# Building a binder against the α subunit of integration host factor

## The chemical problem of the site

The target is integration host factor subunit alpha from Spirochaetota, a member of a family of DNA-bending proteins. The site addressed here is chemically mixed. Its helices offer small and greasy residues (V40, L41, A43, A47), its strands add I58, F60 and F63, and charged residues surround these patches: acidic E27 and E50, basic K22, K46, K56 and K57. A binder must therefore cover greasy surface while placing its own charges opposite the right partners.

The starting binder is an 80-residue helical minibinder. Its helices 1 and 3 make most of the contacts, and helix 2 lies between them in sequence. Everything reported below, structures and outcomes alike, is the likely but untested output of a structural model, not a measurement. Edits always refer to the binder, and each trial is compared with the current lead, which at first is the starting design.

Target sequence: MEGGTMAEGVNKKDLINLISDKMKQLEPDVKMTKKSIETVLEATIKAMTETLQQGKKIAFIGFGSFVVKQRKATVKTNPKHKEKKIQVPAKNIVKFKPSDKLNDSLN

Starting binder sequence: MEEEIVEIIKEMLEEFSKNEPKTSKEARELLRRLIKHVRERLRGRSEKEQEELIAKVKGSNIILFMMMQAAEGEEEEEEE

Computed backbone of the complex, before any changes:
């Protein structure tokens, strides 16, 4: 898959195929169907999500890190109902911080 | 079984955060130790269940390894 536009990218099926190829290279004795690889990919994403939900950083040296940041609670006025104030609670978001090594590899 | 795999992968992520491997070789050693712990956890299970879970753990290791290997660039390959 070649990059070039925002509409183009690696979809889940393409990613599963890439993982399958890498599995054959690195663990040739392990036989996994693409359905099983899909299950593993989903489990990996869930584990990353749950780790971040605990506020823990996920760091991959040379690649980057996923960091949980908190946006402060705020109060907003509903533009349709001026007499109402909406309490916007503190919100946790995830930011990816790419490493310099990853960024340099793109060039 | 899927919930169990998620918990094992969470342990892998915690070990990365705790030990902070600095090279792909260190990361591979950490993952190998984790697989050994998983095998000990599974000793009471049927061989079919053990092999299925180990294969899935190895699949997750490959996903994480692909991320680190892409960042490490060119490293000398060694065979076990």
């Amino acid at each position: 898959m070649e990059g070039g536009t925002m509409a183009e990218g690696v979809n889940k099926k393409d990613l599963i195929n890439l993982i399958s190829d890498k599995m054959k290279q690195l663990e040739p004795d392990v036989k996994m169907t693409k359905k099983s690889i899909e299950t593993v990919l989903e489990a990996t994403i869930k584990a990353m999500t749950e780790t971040l939900q605990q506020g823990k950083k996920i760091a991959f040296i040379g690649f980057g890190s996923f960091v949980v940041k908190q946006r402060k609670a705020t109060v907003k006025t509903n533009p349709k109902h001026k007499e109402k104030k909406i309490q916007v609670p503190a919100k946790n978001i995830v930011k990816f911080k790419p490493s310099d090594k990853l960024n340099d590899s793109l060039n | 079984m899927e919930e169990e795999i998620v918990e094992i992968i969470k342990e892998m992520l915690e070990e990365f955060s705790k030990n902070e491997p600095k090279t792909s070789k260190e990361a591979r050693e950490l993952l190998r130790r984790l697989i050994k712990h998983v095998r000990e956890r599974l000793r009471g299970r049927s061989e079919k269940e053990q092999e299925e879970l180990i294969a899935k753990v190895k699949g997750s290791n490959i996903i994480l390894f692909m991320m680190m290997q892409a960042a490490e660039g060119e490293e000398e390959e060694e065979e076990e």

## Trial 1: E2L, V6D and L13Y

The interaction made by the E2L, V6D and L13Y variant is predicted to lose a great deal of strength against the current lead, which stands. All three positions lie on helix 1. In the lead, E2 rests against the target's T39, V6 against A43, K46 and A47, and L13 against A47, M48, I58 and F60. The model cannot place the variant reliably, so its new contacts are unknown. One inference is that the charge of D6 suits the two alanines poorly, but the trial does not separate the three edits.

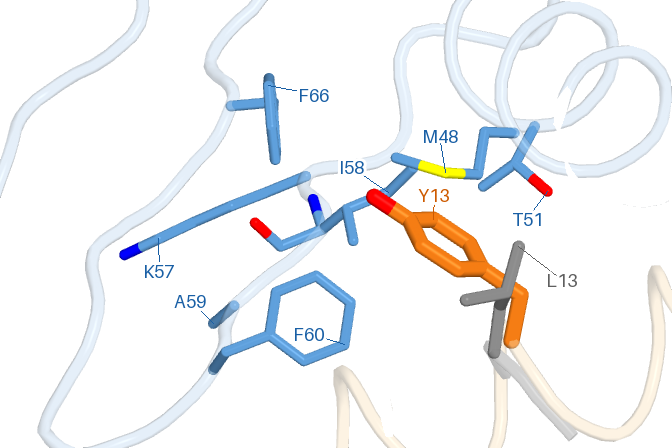
Close-up of L13Y on the earlier design's pose, with the old side chain in gray, the new one in orange and target residues including M48, I58 and F60 in blue. Here and below, any dashes link polar atoms that lie close in one sampled model; the text goes by what most predictions agree on, which may be fewer bonds.

## Trial 2: E7G, F16H and A71F

Together, E7G, F16H and A71F are predicted to weaken binding to the target, and the lead is kept. On helix 1, E7 sits near the target's E50, a like charge, and F16 lightly grazes A59 and F60. In the C-terminal loop, A71 lies against G62 and F63. No trustworthy pose emerges for the variant. Histidine is more polar than phenylalanine and may suit the greasy strand less well, though any of the three edits could be responsible.

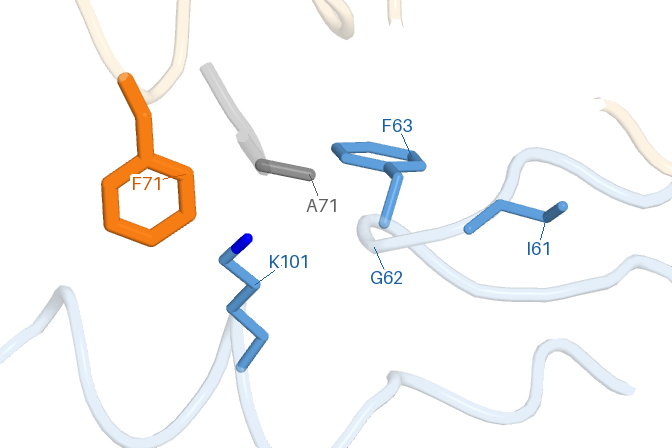
Close-up of A71F on the earlier design's pose, with target residues I61, G62, F63 and K101.

## Trial 3: K10R, L13N and L64V

Probably, K10R, L13N and L64V leave the binder binding the target much less tightly, so the lead does not change. On helix 1, K10 forms a salt bridge with the target's E50 and L13 fills a greasy patch around I58 and F60; on helix 3, L64 also touches F60. The variant's pose is too uncertain to read. K10R keeps the positive charge, whereas L13N puts a polar group among greasy neighbors, a plausible but unisolated cause.

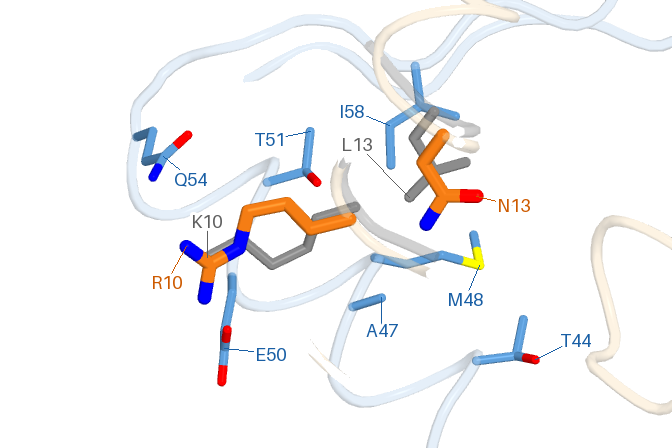
Close-up of L13N and K10R on the earlier design's pose, with target residues including A47, E50 and I58.

## Trial 4: S17T, E20Q and R28M

Carrying S17T, E20Q and R28M, the binder is probably a stronger binder than the current lead, and all three edits are carried forward. At the end of helix 1, S17 hydrogen-bonds to the backbone of the target's K57; T17 bonds instead to the backbone of A59 and also rests against that residue. In the following loop, E20 has no lasting contact, while Q20 lies against I61. M28, on helix 2, touches the target no more than R28 did. The extra methyl of threonine may help at A59, but the gain belongs to the set.

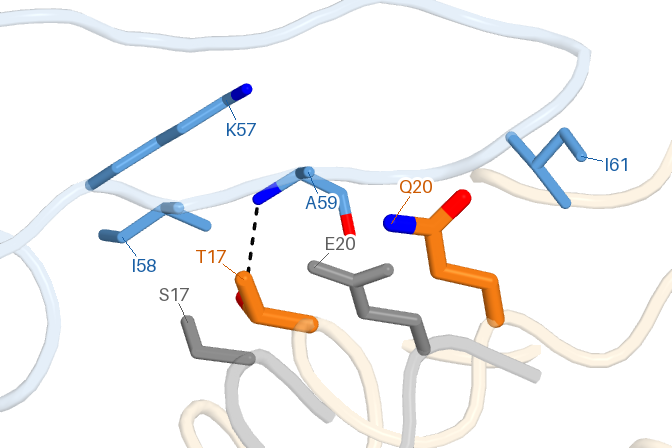
Close-up of S17T and E20Q, with target residues K57, I58, A59 and I61.

## Trial 5: E2Y

The interaction made by the E2Y variant is predicted to gain strength over the current lead, and Y2 is carried forward. Near the start of helix 1, E2 makes only slight contact with the target's T39. Y2 lies against T39, A43 and K46, and elsewhere the binder's Q69 gains a hydrogen bond to K22. Here the edit stands alone. The likely reason is size: a large aromatic ring covers more of this surface than glutamate does.

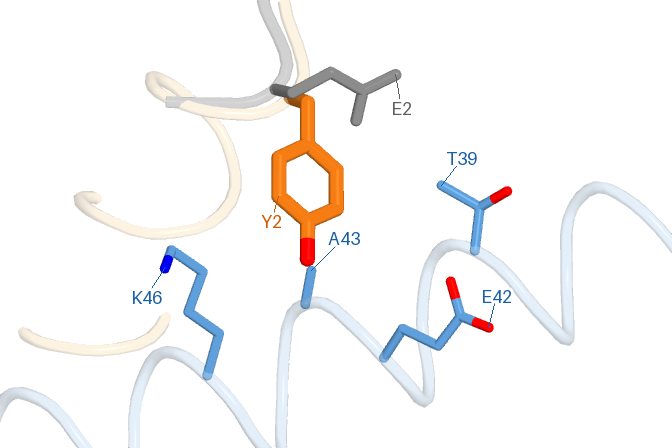
Close-up of E2Y, with target residues T39, E42, A43 and K46.

## Trial 6: K58T, S60R and A71Q

Together, K58T, S60R and A71Q are predicted to weaken binding to the target severely, and the lead remains. On helix 3, K58 forms a salt bridge with the target's E27, and S60 sits lightly by V40 and T44. A71, in the loop, touches G62. The variant again lacks a dependable pose. Threonine carries no charge to pair with E27, which may contribute, but the larger, charged R60 is an equally open suspect.

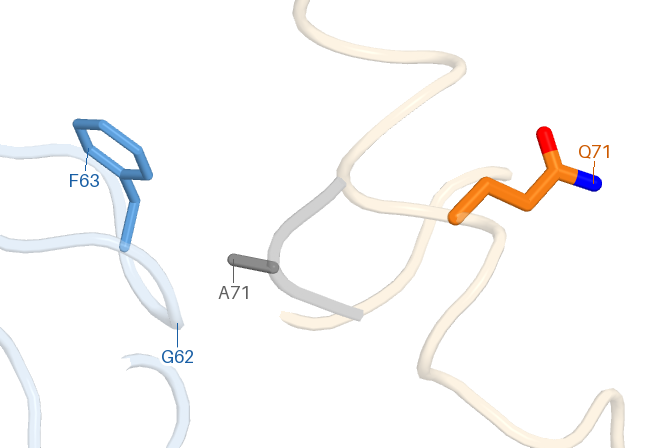
Close-up of A71Q on the earlier design's pose, with target residues G62 and F63.

## Trial 7: F16L, S60A and A70P

Probably, F16L, S60A and A70P leave the binder binding the target more tightly, and all three are carried forward. On helix 1, F16 covers the target's F60, while the smaller L16 only grazes A59. On helix 3, A60 keeps the light touch of S60 on V40 and T44. In the loop, P70 gains a hydrogen bond from its backbone to K101, although Q69 loses its bond to K22. The new K101 contact is a candidate for the gain, not a proven cause.

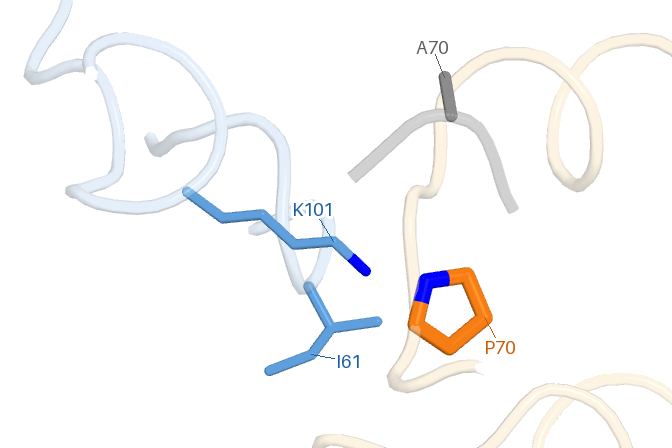
Close-up of A70P with the old binder laid onto the new pose, showing target residues I61 and K101.

## Trial 8: E14K, A71Q and E72H

Carrying E14K, A71Q and E72H, the binder is probably no different a binder from the current lead, which is retained. On helix 1, E14 forms a salt bridge with the target's K56; K14, with the same charge as K56, loses it. In the loop, A71 and E72 graze K101, and their replacements do not. Q69 also loses its backbone pairing with I61. So many lost contacts would suggest a weaker binder, and the contacts do not explain why the prediction holds level.

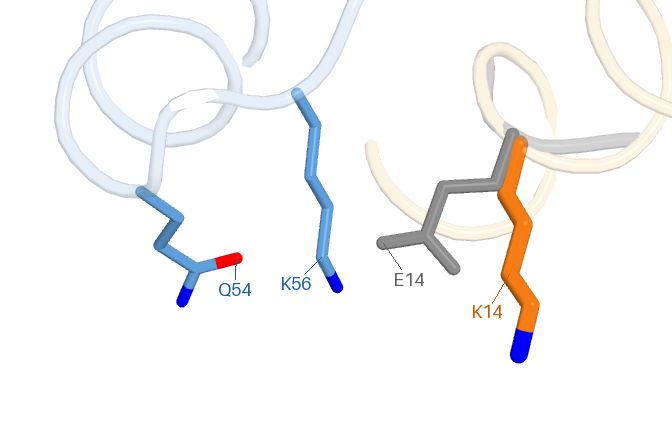
Close-up of E14K, with target residues Q54 and K56.

## Trial 9: A55V

The interaction made by the A55V variant is predicted to keep the strength of the current lead, which therefore stays. At the start of helix 3, A55 and V55 both rest against the target's M32. Nearby, the binder's K58 loses its contact and salt bridge with E27. Valine is somewhat larger but still greasy, which may be why M32 accepts either residue.

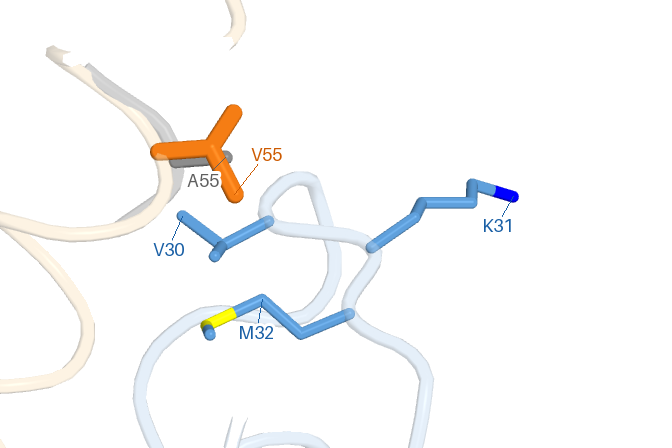
Close-up of A55V, with target residues V30, K31 and M32.

## Trial 10: I5H, K10Q and L13W

Together, I5H, K10Q and L13W are predicted to weaken binding to the target by a wide margin, and the lead is unchanged. All three lie on helix 1: I5 grazes the target's A43, K10 pairs with E50, and L13 sits among A47, M48, I58 and F60. The variant cannot be positioned with confidence. Neutral Q10 cannot keep the salt bridge with E50, one possible reason, while the bulk of W13 may also be hard to fit.

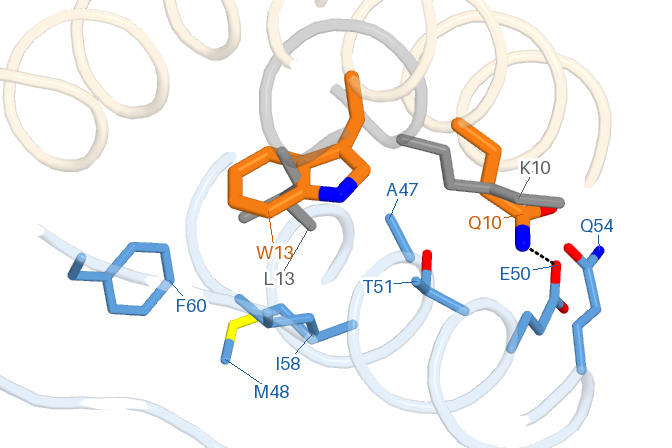
Close-up of L13W and K10Q, with target residues including A47, E50, I58 and F60.

## Trial 11: E7R

Probably, E7R leaves the binder binding the target just as tightly, and E7 is retained. On helix 1, E7 lies near the target's E50, where like charges should repel. R7 removes that clash but settles into no lasting contact of its own. Opposite charge alone seems not to be enough here, perhaps because no salt bridge with E50 forms.

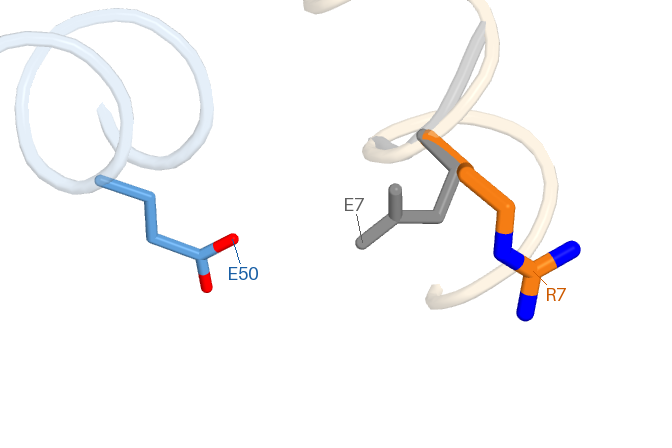
Close-up of E7R, with target residue E50.

## Trial 12: H37R, A55S and Q69E

Carrying H37R, A55S and Q69E, the binder is probably a stronger binder than the current lead, and the three edits are carried forward. R37, on helix 2, has no lasting contact with the target, as was true of H37. S55, on helix 3, touches M32 more lightly than A55. In the loop, Q69 gives up backbone hydrogen bonds to I61 and K101, and E69 forms a salt bridge with K22. Elsewhere, L16 now covers F60 and R32 bonds to the backbone of L26. The opposite charges of E69 and K22 offer the plainest reason, though the edits are not separated.

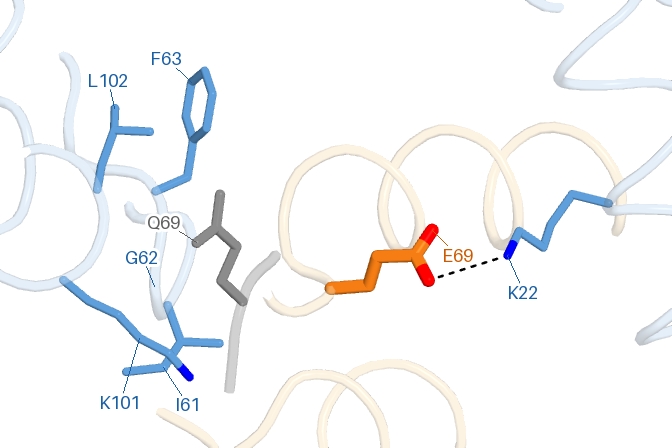
Close-up of Q69E, with target residues including K22, I61 and K101.

## Trial 13: V6L, A60G and M67W

The interaction made by the V6L, A60G and M67W variant is predicted to lose much of its strength against the current lead, which stands. On helix 1, L6 keeps the target's K46 and A47 but loses A43. On helix 3, G60 loses its touch on T44, while W67 still covers F60 and F63 as M67 did. Y2 also leaves T39, and T17 loses its bond to K57. Leucine's greater size may fit less well beside A43, but the drop belongs to all three edits.

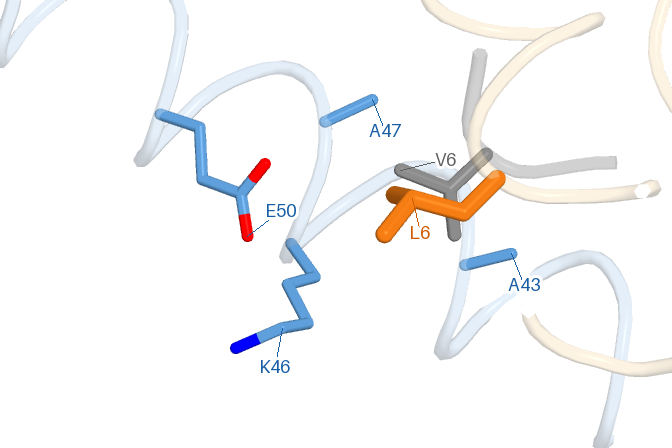
Close-up of V6L, with target residues A43, K46, A47 and E50.

## Trial 14: K56M

K56M is predicted to weaken binding to the target, and the binder's K56 is kept. This residue of helix 3 rests against the target's V40. M56 keeps that contact and adds S36 and T39, so on paper it gains surface. The contacts do not explain the loss; they show only that more contact need not mean a better prediction.

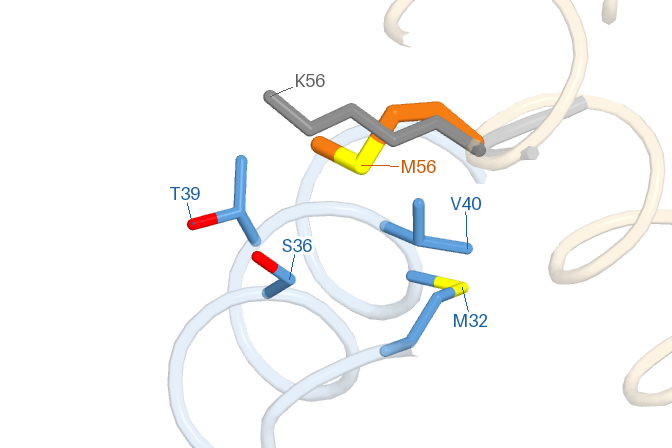
Close-up of K56M, with target residues M32, S36, T39 and V40.

## Trial 15: R32Y

Probably, R32Y leaves the binder binding the target less tightly, so R32 remains. On helix 2, R32 forms a salt bridge with the target's E27 and a hydrogen bond to the backbone of L26. Y32 still bonds to E27 and lies against it, but loses L26, and I62 loses its contact with E27. Tyrosine is neutral, so the charge pairing with E27 disappears, the likeliest reason for the drop.

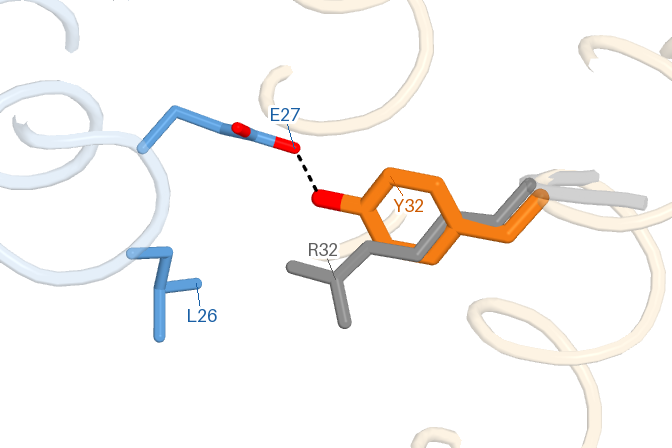
Close-up of R32Y, with target residues L26 and E27.

## Trial 16: I9M, S55E and E69Y

Carrying I9M, S55E and E69Y, the binder is probably a far weaker binder than the current lead, which is kept. On helix 1, I9 covers the target's A43, T44 and A47, and M9 keeps only T44. On helix 3, E55 makes a slight contact with K31 and M32. In the loop, Y69 loses the salt bridge with K22, as expected for a neutral residue. L16 also leaves F60. No single edit can be blamed.

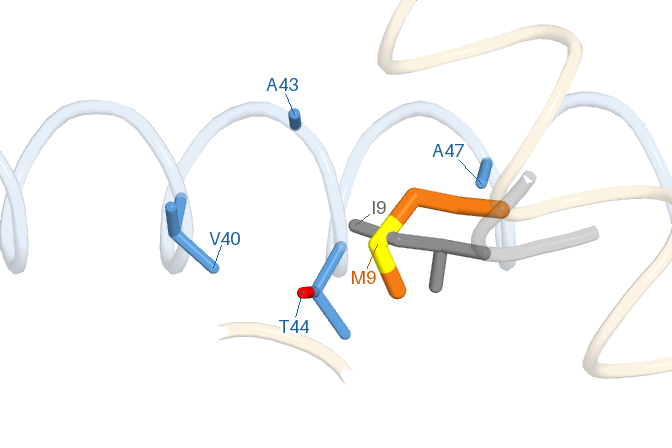
Close-up of I9M, with target residues V40, A43, T44 and A47.

## Trial 17: L16H, G59K and M67F

The interaction made by the L16H, G59K and M67F variant is predicted to lose strength heavily against the current lead, which stands. On helix 1, H16 loses the target's F60. On helix 3, K59 gains a hydrogen bond to the backbone of K31 and contact with M32, while F67 trades F60 and F63 for K22. The whole pose shifts, and R32 loses its bond to L26. Polar H16 may suit the greasy strand poorly, but the edits are not isolated.

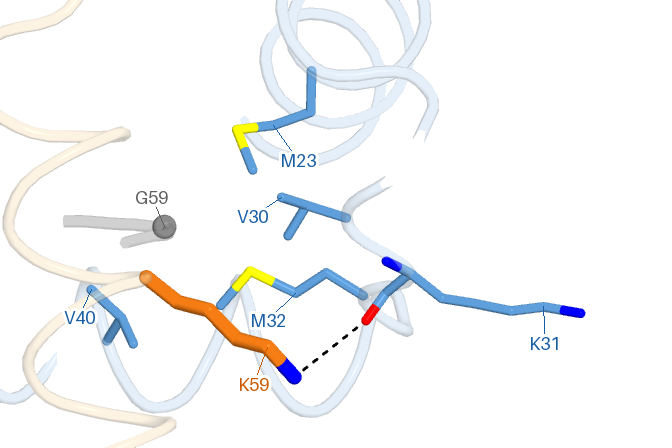
Close-up of G59K, with target residues M23, V30, K31, M32 and V40.

## The best design

The lead from trial 12 is the overall best, predicted to bind far more strongly than the starting design.

Final binder sequence: MYEEIVEIIKEMLEELTKNQPKTSKEAMELLRRLIKRVRERLRGRSEKEQEELISKVKGANIILFMMMEPAEGEEEEEEE

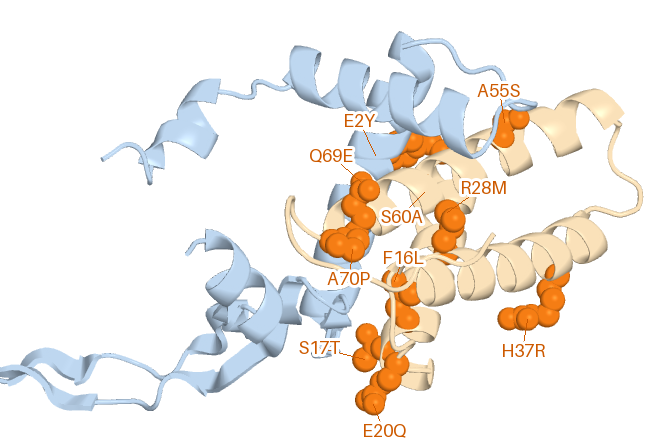
The whole final complex, with the target in pale blue, the binder in pale orange and the side chains that differ from the start as orange spheres.

## What this target wants from a binder

The predictions favor a greasy face on helix 1. V6 and I9 cover A43 and A47, and L13 reaches I58 and F60; every trial that changes one of them does much worse, though always alongside other edits. Y2 is the clearest gain, since it was tested alone. At position 16, leucine appears in the best design, and both trials with histidine fall. On helix 3, I62, I63, L64, F65 and M66 supply further greasy contacts, and M67 is best left alone on present evidence.

Charge needs a partner. R32 opposite E27 is supported by a single edit, while K10 opposite E50 and E69 opposite K22 are supported only within sets. Not every charge matters equally: E7R and the set containing E14K leave the prediction level. Position 55 tolerates alanine, valine or serine, whereas glutamate appears only in a losing set. The binder's K56 is worth keeping, for reasons the contacts do not show. What the predictions advise against is polar or oversized replacements in the greasy core, neutral ones at R32, and judging an edit by added contact alone.